# Redesigning a minibinder against a bacterial nucleotidyltransferase domain

The target is a nucleotidyltransferase domain-containing protein from Gammaproteobacteria, and the sequence used here may be just one domain of it.

Target sequence: MIEQDFIRCKRQLLKLAEADPQINALWLYGSHAKGLAHEYSDLDLAVQFTRHETDVFTRRMRPEMLLIDWQQSLQLGDGQLSVIDLMQAPILLGIEVIQANTLWYCRERGLMMQGVGKIMSRYEIDYLQQEKITAAEGYGR

The binder is a helical minibinder of 87 residues.

Starting sequence: SEEDERDRKDRQAKILMKAIERLAKYASPEHREEADDAYEEFMRLKDRREHDEETEELMEKALFRLLLILERLKEVAREQRAKEAAQ

Backbone model:
Amino acid sequence: MIEQDFIRCKRQLLKLAEADPQINALWLYGSHAKGLAHEYSDLDLAVQFTRHETDVFTRRMRPEMLLIDWQQSLQLGDGQLSVIDLMQAPILLGIEVIQANTLWYCRERGLMMQGVGKIMSRYEIDYLQQEKITAAEGYGR
Amino acid sequence: SEEDERDRKDRQAKILMKAIERLAKYASPEHREEADDAYEEFMRLKDRREHDEETEELMEKALFRLLLILERLKEVAREQRAKEAAQ
Repeated sequence: MIEQDFIRCKRQLLKLAEADPQINALWLYGSHAKGLAHEYSDLDLAVQFTRHETDVFTRRMRPEMLLIDWQQSLQLGDGQLSVIDLMQAPILLGIEVIQANTLWYCRERGLMMQGVGKIMSRYEIDYLQQEKITAAEGYGR
Repeated sequence: SEEDERDRKDRQAKILMKAIERLAKYASPEHREEADDAYEEFMRLKDRREHDEETEELMEKALFRLLLILERLKEVAREQRAKEAAQ
């Protein structure tokens, strides 16, 4: 049942994303992308929106509003679907999405690559800098 | 209109509370208390007869408190799932 639902949901999500001009890109991540899913595993999705939203609350609410709409369209119950805004996610979660390397839909490739590049740059700065500080402290202060 | 904005905020508050309740098993007592306090504050402000600019700002602040709690519960859920997968 989950395998049949997964195939159906993927097909429907590709159509929903293509039809919604607010969505630039859609990734699968988590256990389904890793081949580790079981019958109770969530469908974990990450979205890049086409436009930056300057109002912080509105921007953070977008994935929650999308989740409600997609749950209805896909006929999914609570806890079966997860939607994150890739550009607002914690850095390590954004890296997990990128490393899963499972892009289902993309409208504008240039915008998608810019978003991925920003996340990778943030990761290098935040974590490579920490490794340099830790090495310097171990080396002698 | 102002009525449309209040209806939109009310819908957002209900969506946030439903999402928080869905993640209740990851909530500490402190998370639950903060969510209840924020939602009660939002409802109290929404039910005021007169909505001036200060009231609207306080309503938005209450919505933000709910959103931050939801985001925290999602983080706890991810941490718990990762911990269980490692066992």

The site centers on a helical stretch of the target, where hydrophobic Val56, Phe57, Met61, Met65 and Ile68 lie alongside charged Arg60 and Glu64. Leu93 on another helix and loop residues including Asp42, Asp55 and Asp78 extend it. The binder faces this surface with helices 1 and 3.

Every structure and binding change described here is a computer prediction, not an experimental observation. Each mutant is built on and compared with the parent, meaning the best design up to that point.

## K74F

Binder Lys74, on helix 3, forms a salt bridge with target Glu64. With phenylalanine in its place, predicted binding is reduced, and the mutant cannot be placed reliably on the target. An aromatic ring has no charge to offer a carboxylate, so the missing salt bridge is the likely cause.

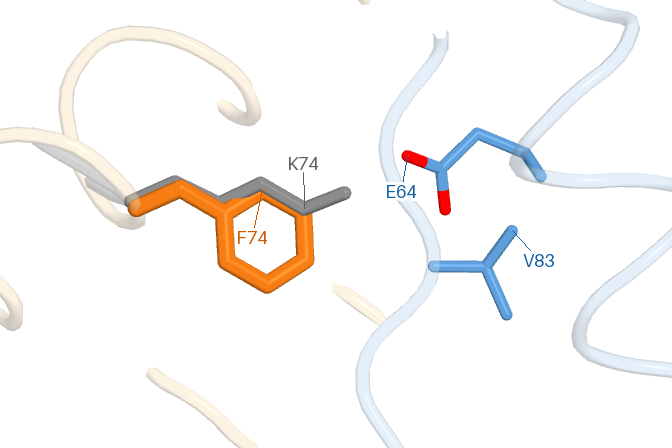
K74F is overlaid on the parent's pose near target Glu64 and Val83, with the old side chain gray, the new one orange and target residues blue. Dashes in these pictures mark polar contacts in a single prediction; only those that persist from model to model count as bonds in the text.

## R22F

On helix 1, binder Arg22 rests against target Asp78. This substitution leaves predicted binding reduced. Phe22 reaches target Ile68, Gln71 and Asp78, but contacts with target Val56, Met61 and Leu93 slip elsewhere. The ring may shift the binder slightly while removing a charge that suits the acidic loop.

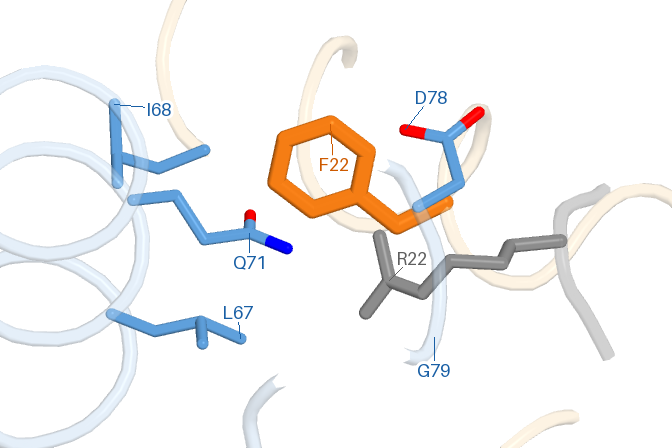
R22F is shown with target Leu67, Ile68, Gln71, Asp78 and Gly79.

## E71D + R81M

These helix 3 residues make salt bridges, binder Glu71 with target Arg60 and binder Arg81 with target Asp42. Predicted binding is reduced, and the modelled complex is too uncertain to show new contacts. Aspartate has a shorter reach than glutamate and methionine has no charge, so either could be responsible.

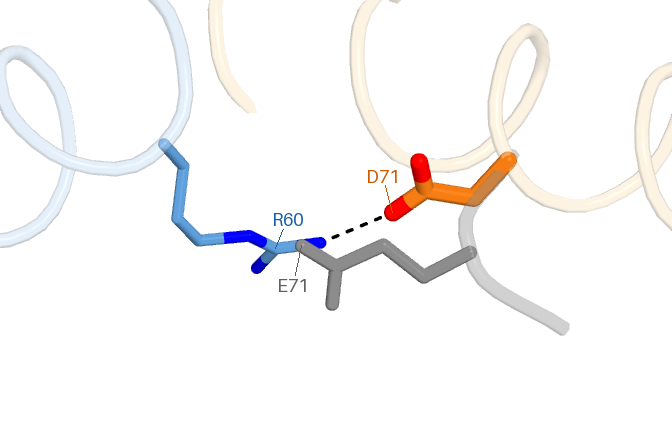
E71D is shown beside target Arg60.

## F64M + R81K

Binder Phe64, on helix 3, lies against target Val56 and Phe57, while binder Arg81 pairs with target Asp42. Together the substitutions improve predicted binding. Met64 and Lys81 keep the same partners, so the contacts do not explain the gain. Flexible methionine may fit the hydrophobic patch more easily than a rigid ring, but neither change is tested alone. This mutant becomes the parent.

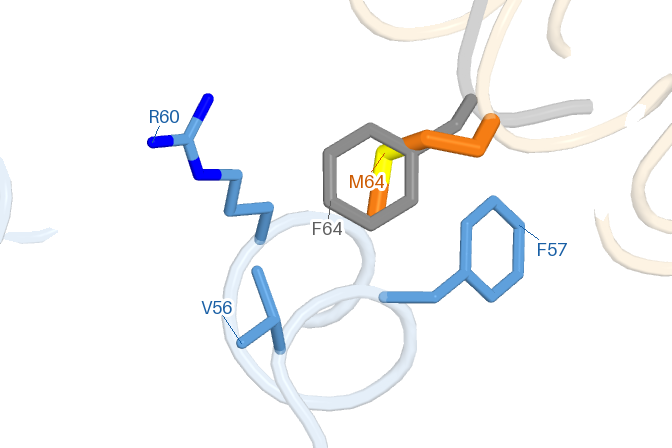
F64M is shown with target Val56, Phe57 and Arg60.

## I15L + K81R

Binder Ile15, on helix 1, touches target Met61, Met65 and Ile68, and binder Lys81 is bridged to target Asp42. Here predicted binding is greatly reduced. Leu15 no longer reaches Met61, while the restored Arg81 keeps the salt bridge. Such modest contact changes hardly account for the drop. Leucine's different branching, the return to arginine, or both may be at fault.

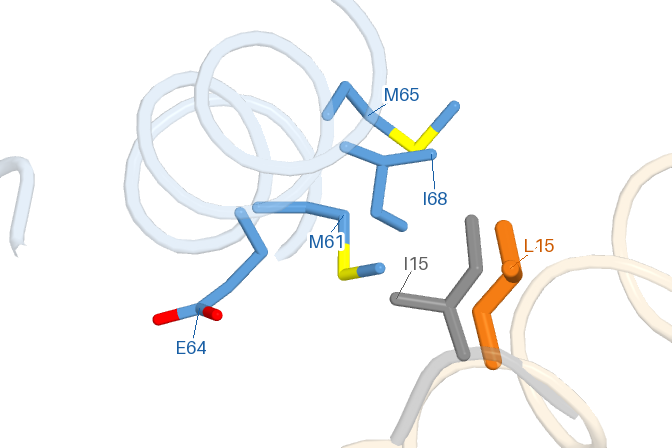
I15L is shown among target Met61, Glu64, Met65 and Ile68.

## R78K

Binder Arg78, toward the end of helix 3, leans on target Leu93. Although lysine retains the charge, predicted binding is sharply reduced. Lys78 finds no lasting partner, and binder Met64 leaves target Val56. A salt bridge gained between binder Arg22 and target Asp78 does not compensate. Arginine's length and flat guanidinium group probably provide packing that lysine cannot.

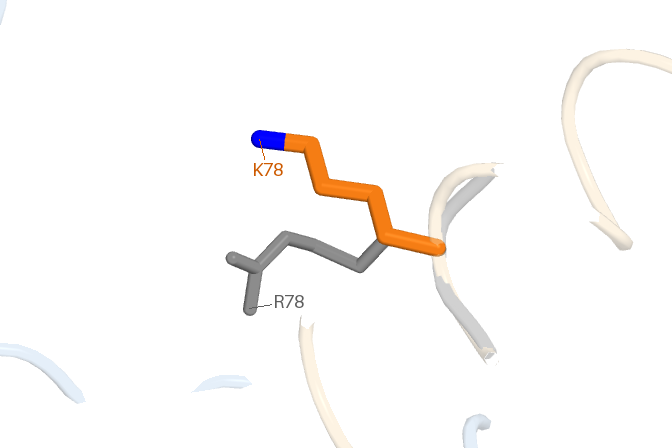
R78K is shown with the parent laid onto the mutant's pose and no target residue near enough to draw.

## R22V + L63E + L70I

Binder Arg22 contacts target Asp78, while on helix 3 Leu63 meets target Phe57 and Leu70 meets target Glu64. The combination greatly reduces predicted binding.

Val22 touches target Leu67 and Gln71 and makes a backbone hydrogen bond with Gly79. Glu63 stays against Phe57, but Ile70 only grazes Glu64. The binder also loses its Glu71 salt bridge to target Arg60 and its contacts with target Val56 and Leu93. Placing a charge against an aromatic ring and loosening the fit at position 70 could each unsettle helix 3, though no substitution is isolated.

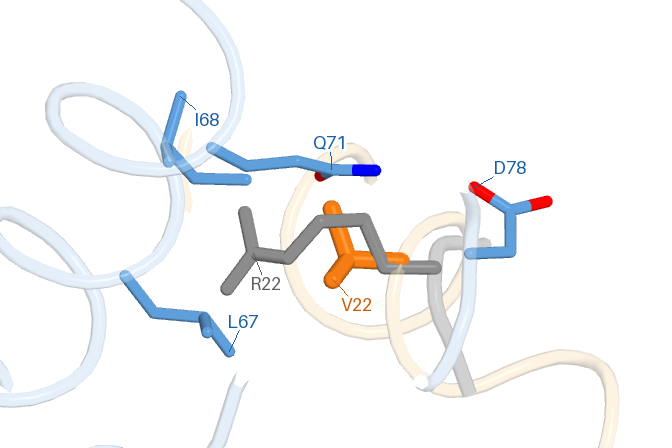
R22V is shown with target Leu67, Ile68, Gln71 and Asp78, the parent being laid onto the mutant's pose.

## L16W

Binder Leu16, on helix 1, sits against target Phe57 and Met61. Tryptophan here leaves predicted binding greatly reduced, with no dependable binding arrangement. The large indole ring is probably too bulky for the space that leucine fills.

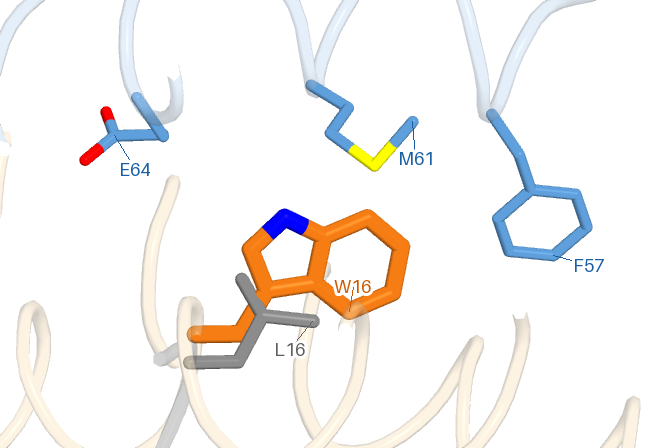
L16W is shown with target Phe57, Met61 and Glu64.

## L68D

Binder Leu68, on helix 3, only brushes target Arg60. With aspartate, predicted binding is improved. Asp68 forms a salt bridge with Arg60, joining binder Glu71, and binder Met64 now touches that arginine too. Binder Leu16 loses target Phe57, while binder Glu60 moves against it and comes near the like charge of target Asp55. Turning a marginal hydrophobic contact into a charge pair probably outweighs those costs. L68D is carried forward.

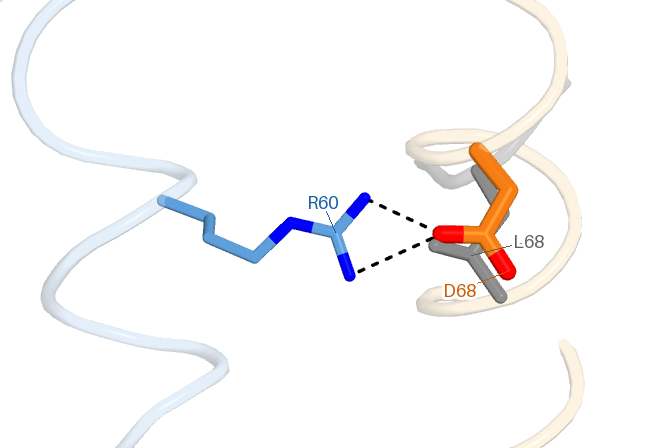
L68D is shown beside target Arg60.

## R8L + R11F + K18A

These basic residues lie on binder helix 1. Arg8 has no persistent partner, Arg11 skims target Met65 and Ile68, and Lys18 skims target Asp78. Predicted binding is improved in this mutant.

Phe11 settles against Met65, Leu8 lightly touches the same residue, and Ala18 stays clear of the target. Nonpolar side chains likely suit this methionine better than arginines do, although the credit belongs to the set. All three substitutions enter the parent.

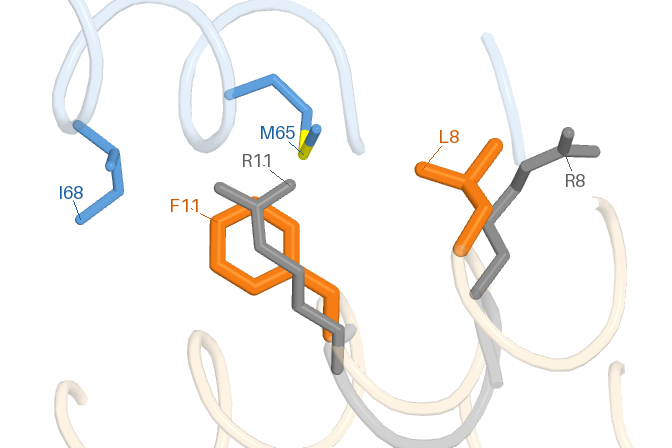
R11F and R8L are shown with target Met65 and Ile68.

## D7M + M17P + E21K

Binder Asp7, Met17 and Glu21 are on helix 1, and none holds a contact with the target. Changing them reduces predicted binding. The replacements make no contacts either, which suggests an effect within the binder. Proline is a natural suspect, since it cannot donate the backbone hydrogen bond that a helix needs.

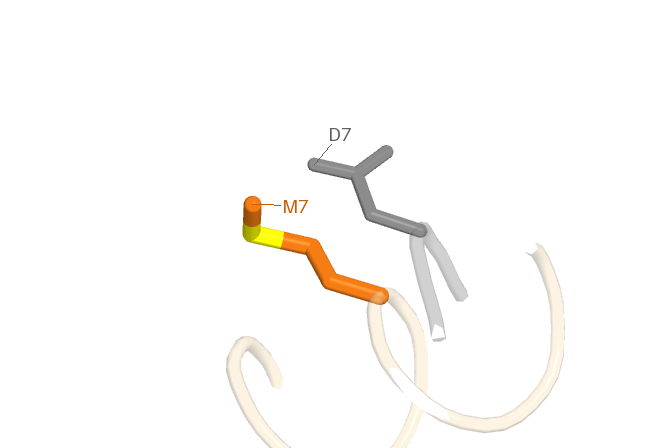
D7M is shown with no target residue close enough to draw.

## D7M + I15V + A85E

In this parent, binder Ile15 contacts target Met65 and Ile68, while Asp7 and Ala85, near the end of helix 3, have no regular partners. Predicted binding is essentially unchanged. Met7 remains free, Val15 keeps only Ile68, and Glu85 forms a salt bridge with target Lys34. That peripheral pair may be worth little, or may offset the lost packing. The parent is retained.

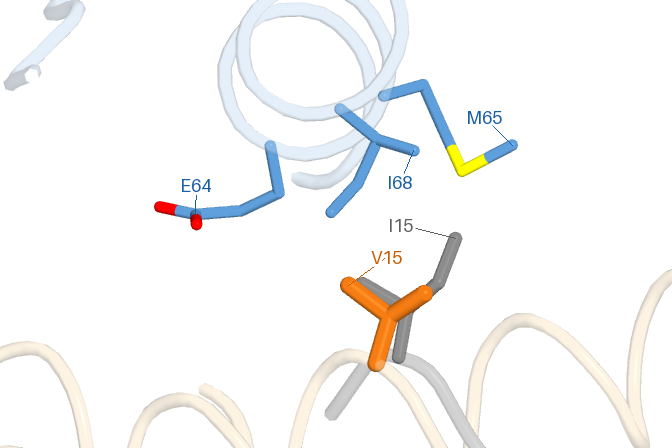
I15V is shown with target Glu64, Met65 and Ile68.

## D7M + I15V + L58K

Binder Ile15 again starts against target Met65 and Ile68, whereas Asp7 and Leu58, on helix 3, are out of contact. The mutant's predicted binding is about the same as the parent's. Val15 touches target Met61 and Ile68, and neither Met7 nor Lys58 engages the target. Valine branches at the same carbon as isoleucine, which may let it stand in.

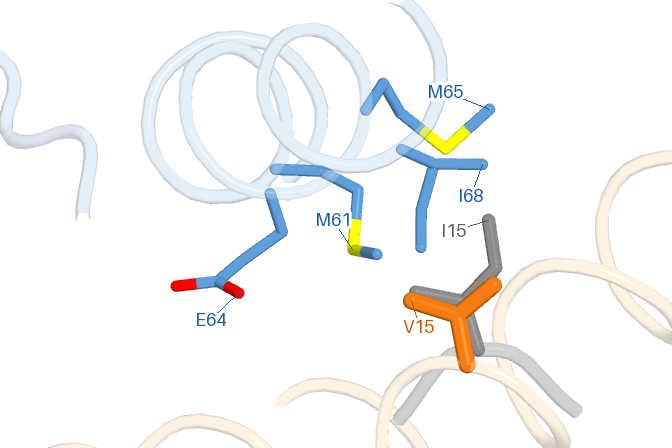
I15V is shown among target Met61, Glu64, Met65 and Ile68.

## I15V + A77K

Alongside binder Ile15, with its contacts to target Met65 and Ile68, this mutant changes Ala77, a helix 3 residue without a target partner. Predicted binding shows no real change. Val15 retains Ile68, and Lys77 forms a salt bridge with target Asp42. However, binder Lys81 loses its bridge to that aspartate, and binder Arg22 loses one to target Asp78. The new lysine seems to take over an interaction rather than add one.

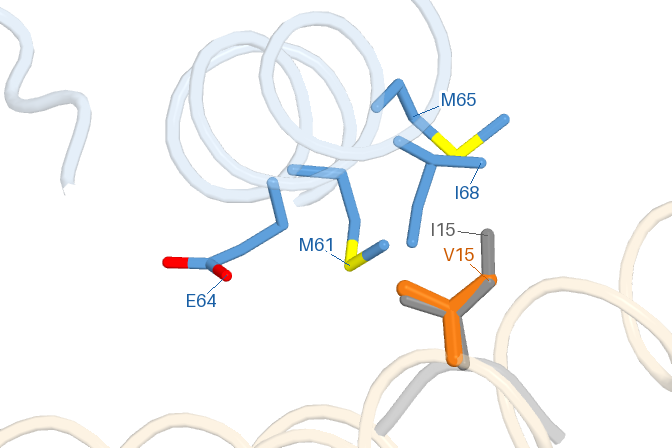
I15V is shown near target Met61, Glu64, Met65 and Ile68.

## H31Q

Binder His31 lies on helix 2, off the interface. With glutamine, predicted binding is effectively unchanged. Gln31 also leaves the target untouched, as expected for a polar swap outside the site. Binder Ile15 picks up target Met61 without evident benefit.

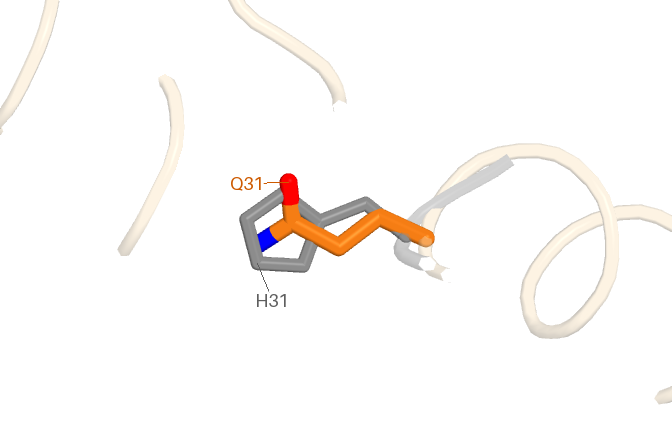
H31Q is shown with no target residue within drawing range.

## M64H + R78V

Binder Met64 spans target Val56, Phe57 and Arg60, and binder Arg78 rests on target Leu93. A large reduction in predicted binding follows. His64 keeps only Phe57, Val78 falls out of contact, and the salt bridge from binder Arg22 to target Asp78 disappears. Histidine is more polar than methionine and valine far shorter than arginine, so both may contribute. The loss of Leu93 echoes R78K.

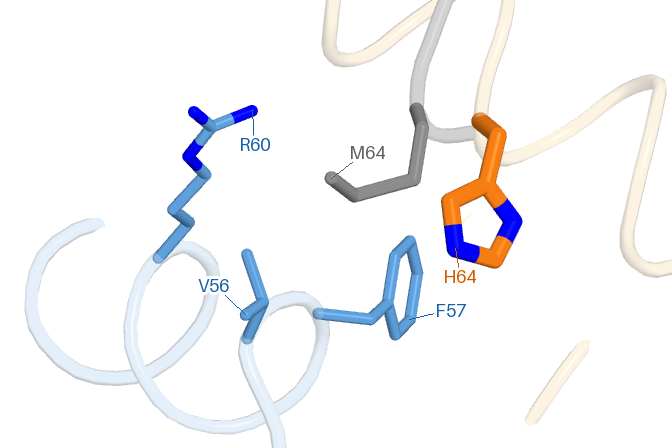
M64H is shown with target Val56, Phe57 and Arg60.

## M17P

Binder Met17 makes no sustained target contact, though its neighbors Ile15 and Leu16 do. Proline alone reduces predicted binding. Pro17 does not touch the target either, so it probably acts by distorting helix 1. This substitution could also account for the result of D7M + M17P + E21K.

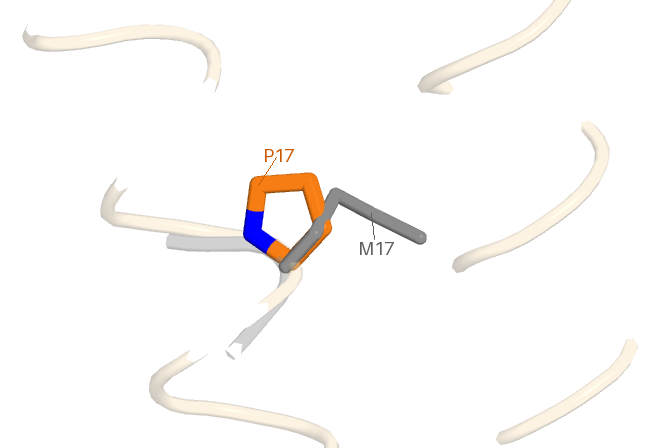
M17P is shown with no target residue nearby to draw.

## D68Q + E71Y + K74L

Binder Asp68 and Glu71 form salt bridges with target Arg60, and binder Lys74 forms one with target Glu64. Predicted binding is greatly reduced, and the binder's position on the target becomes uncertain. All the replacements are neutral, which likely removes the charge matching at the center of the site. Their individual shares cannot be separated.

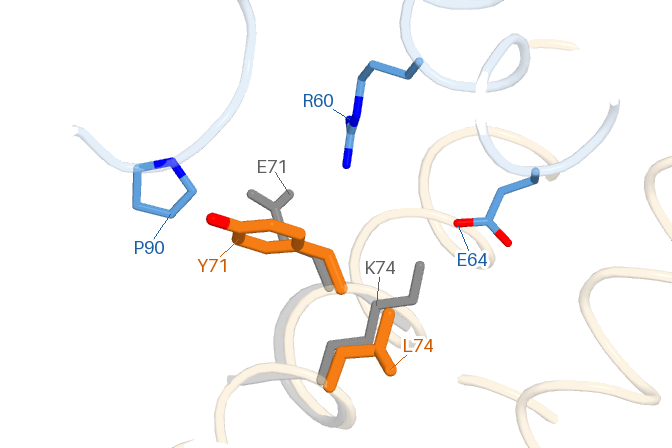
K74L and E71Y are overlaid on the parent's pose with target Arg60, Glu64 and Pro90.

## M64Q

Binder Met64 nestles against target Val56, Phe57 and Arg60. For the glutamine mutant, predicted binding is reduced. Gln64 makes only glancing contact with Phe57 and Arg60, and binder Arg22 loses its salt bridge to target Asp78. Glutamine is close to methionine in size, so its polar amide is the probable mismatch with this hydrophobic patch.

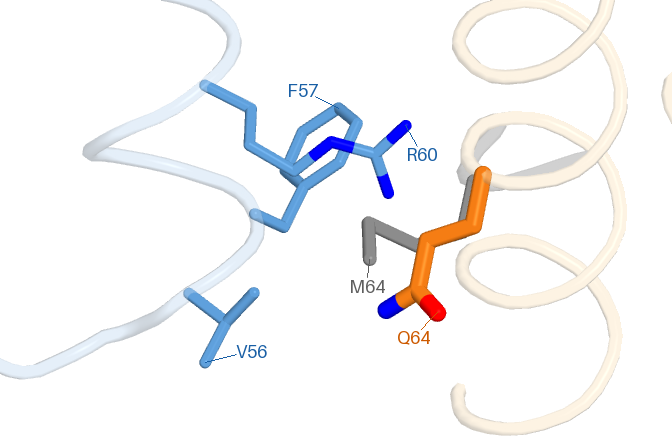
M64Q is shown with target Val56, Phe57 and Arg60.

## The final design

The best design overall carries R8L + R11F + K18A + F64M + L68D + R81K. Its predicted binding is greatly improved over the starting design, and its interface is modelled with confidence.

Final sequence: SEEDERDLKDFQAKILMAAIERLAKYASPEHREEADDAYEEFMRLKDRREHDEETEELMEKALMRLLDILERLKEVAREQKAKEAAQ

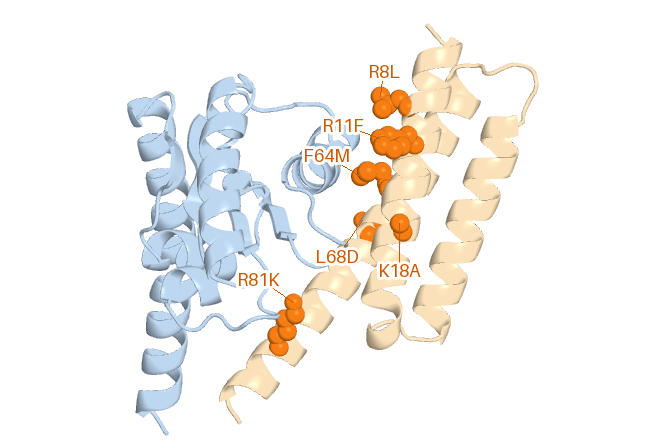
The final complex is shown with the target pale blue, the binder pale orange and the side chains that differ from the start as orange spheres.

## What this target wants from a binder

The predictions favor nonpolar side chains of moderate size over target Val56, Phe57 and Met61, supplied by binder Leu16, Leu63, Met64 and Leu67, with Gln12 alongside. Target Met65 and Ile68 are covered by binder Phe11 and Ile15. Valine appears tolerable at position 15, while leucine there and phenylalanine at 64 each belong to a less favored combination.

Around this patch, the predictions favor matched charges: binder Asp68 and Glu71 for target Arg60, binder Lys74 for target Glu64, binder Arg22 for target Asp78, and binder Lys81 for target Asp42. Binder Leu70 also lies against Glu64. Position 78 appears to need arginine's reach to target Leu93, since positive charge alone is not enough.

The predictions argue against neutralizing the central salt bridges, putting tryptophan at binder position 16 or a polar side chain at 64, shortening Arg78, and placing proline within helix 1. Mutants that add salt bridges at the rim, through position 77 or 85, bring no predicted gain in the combinations tried.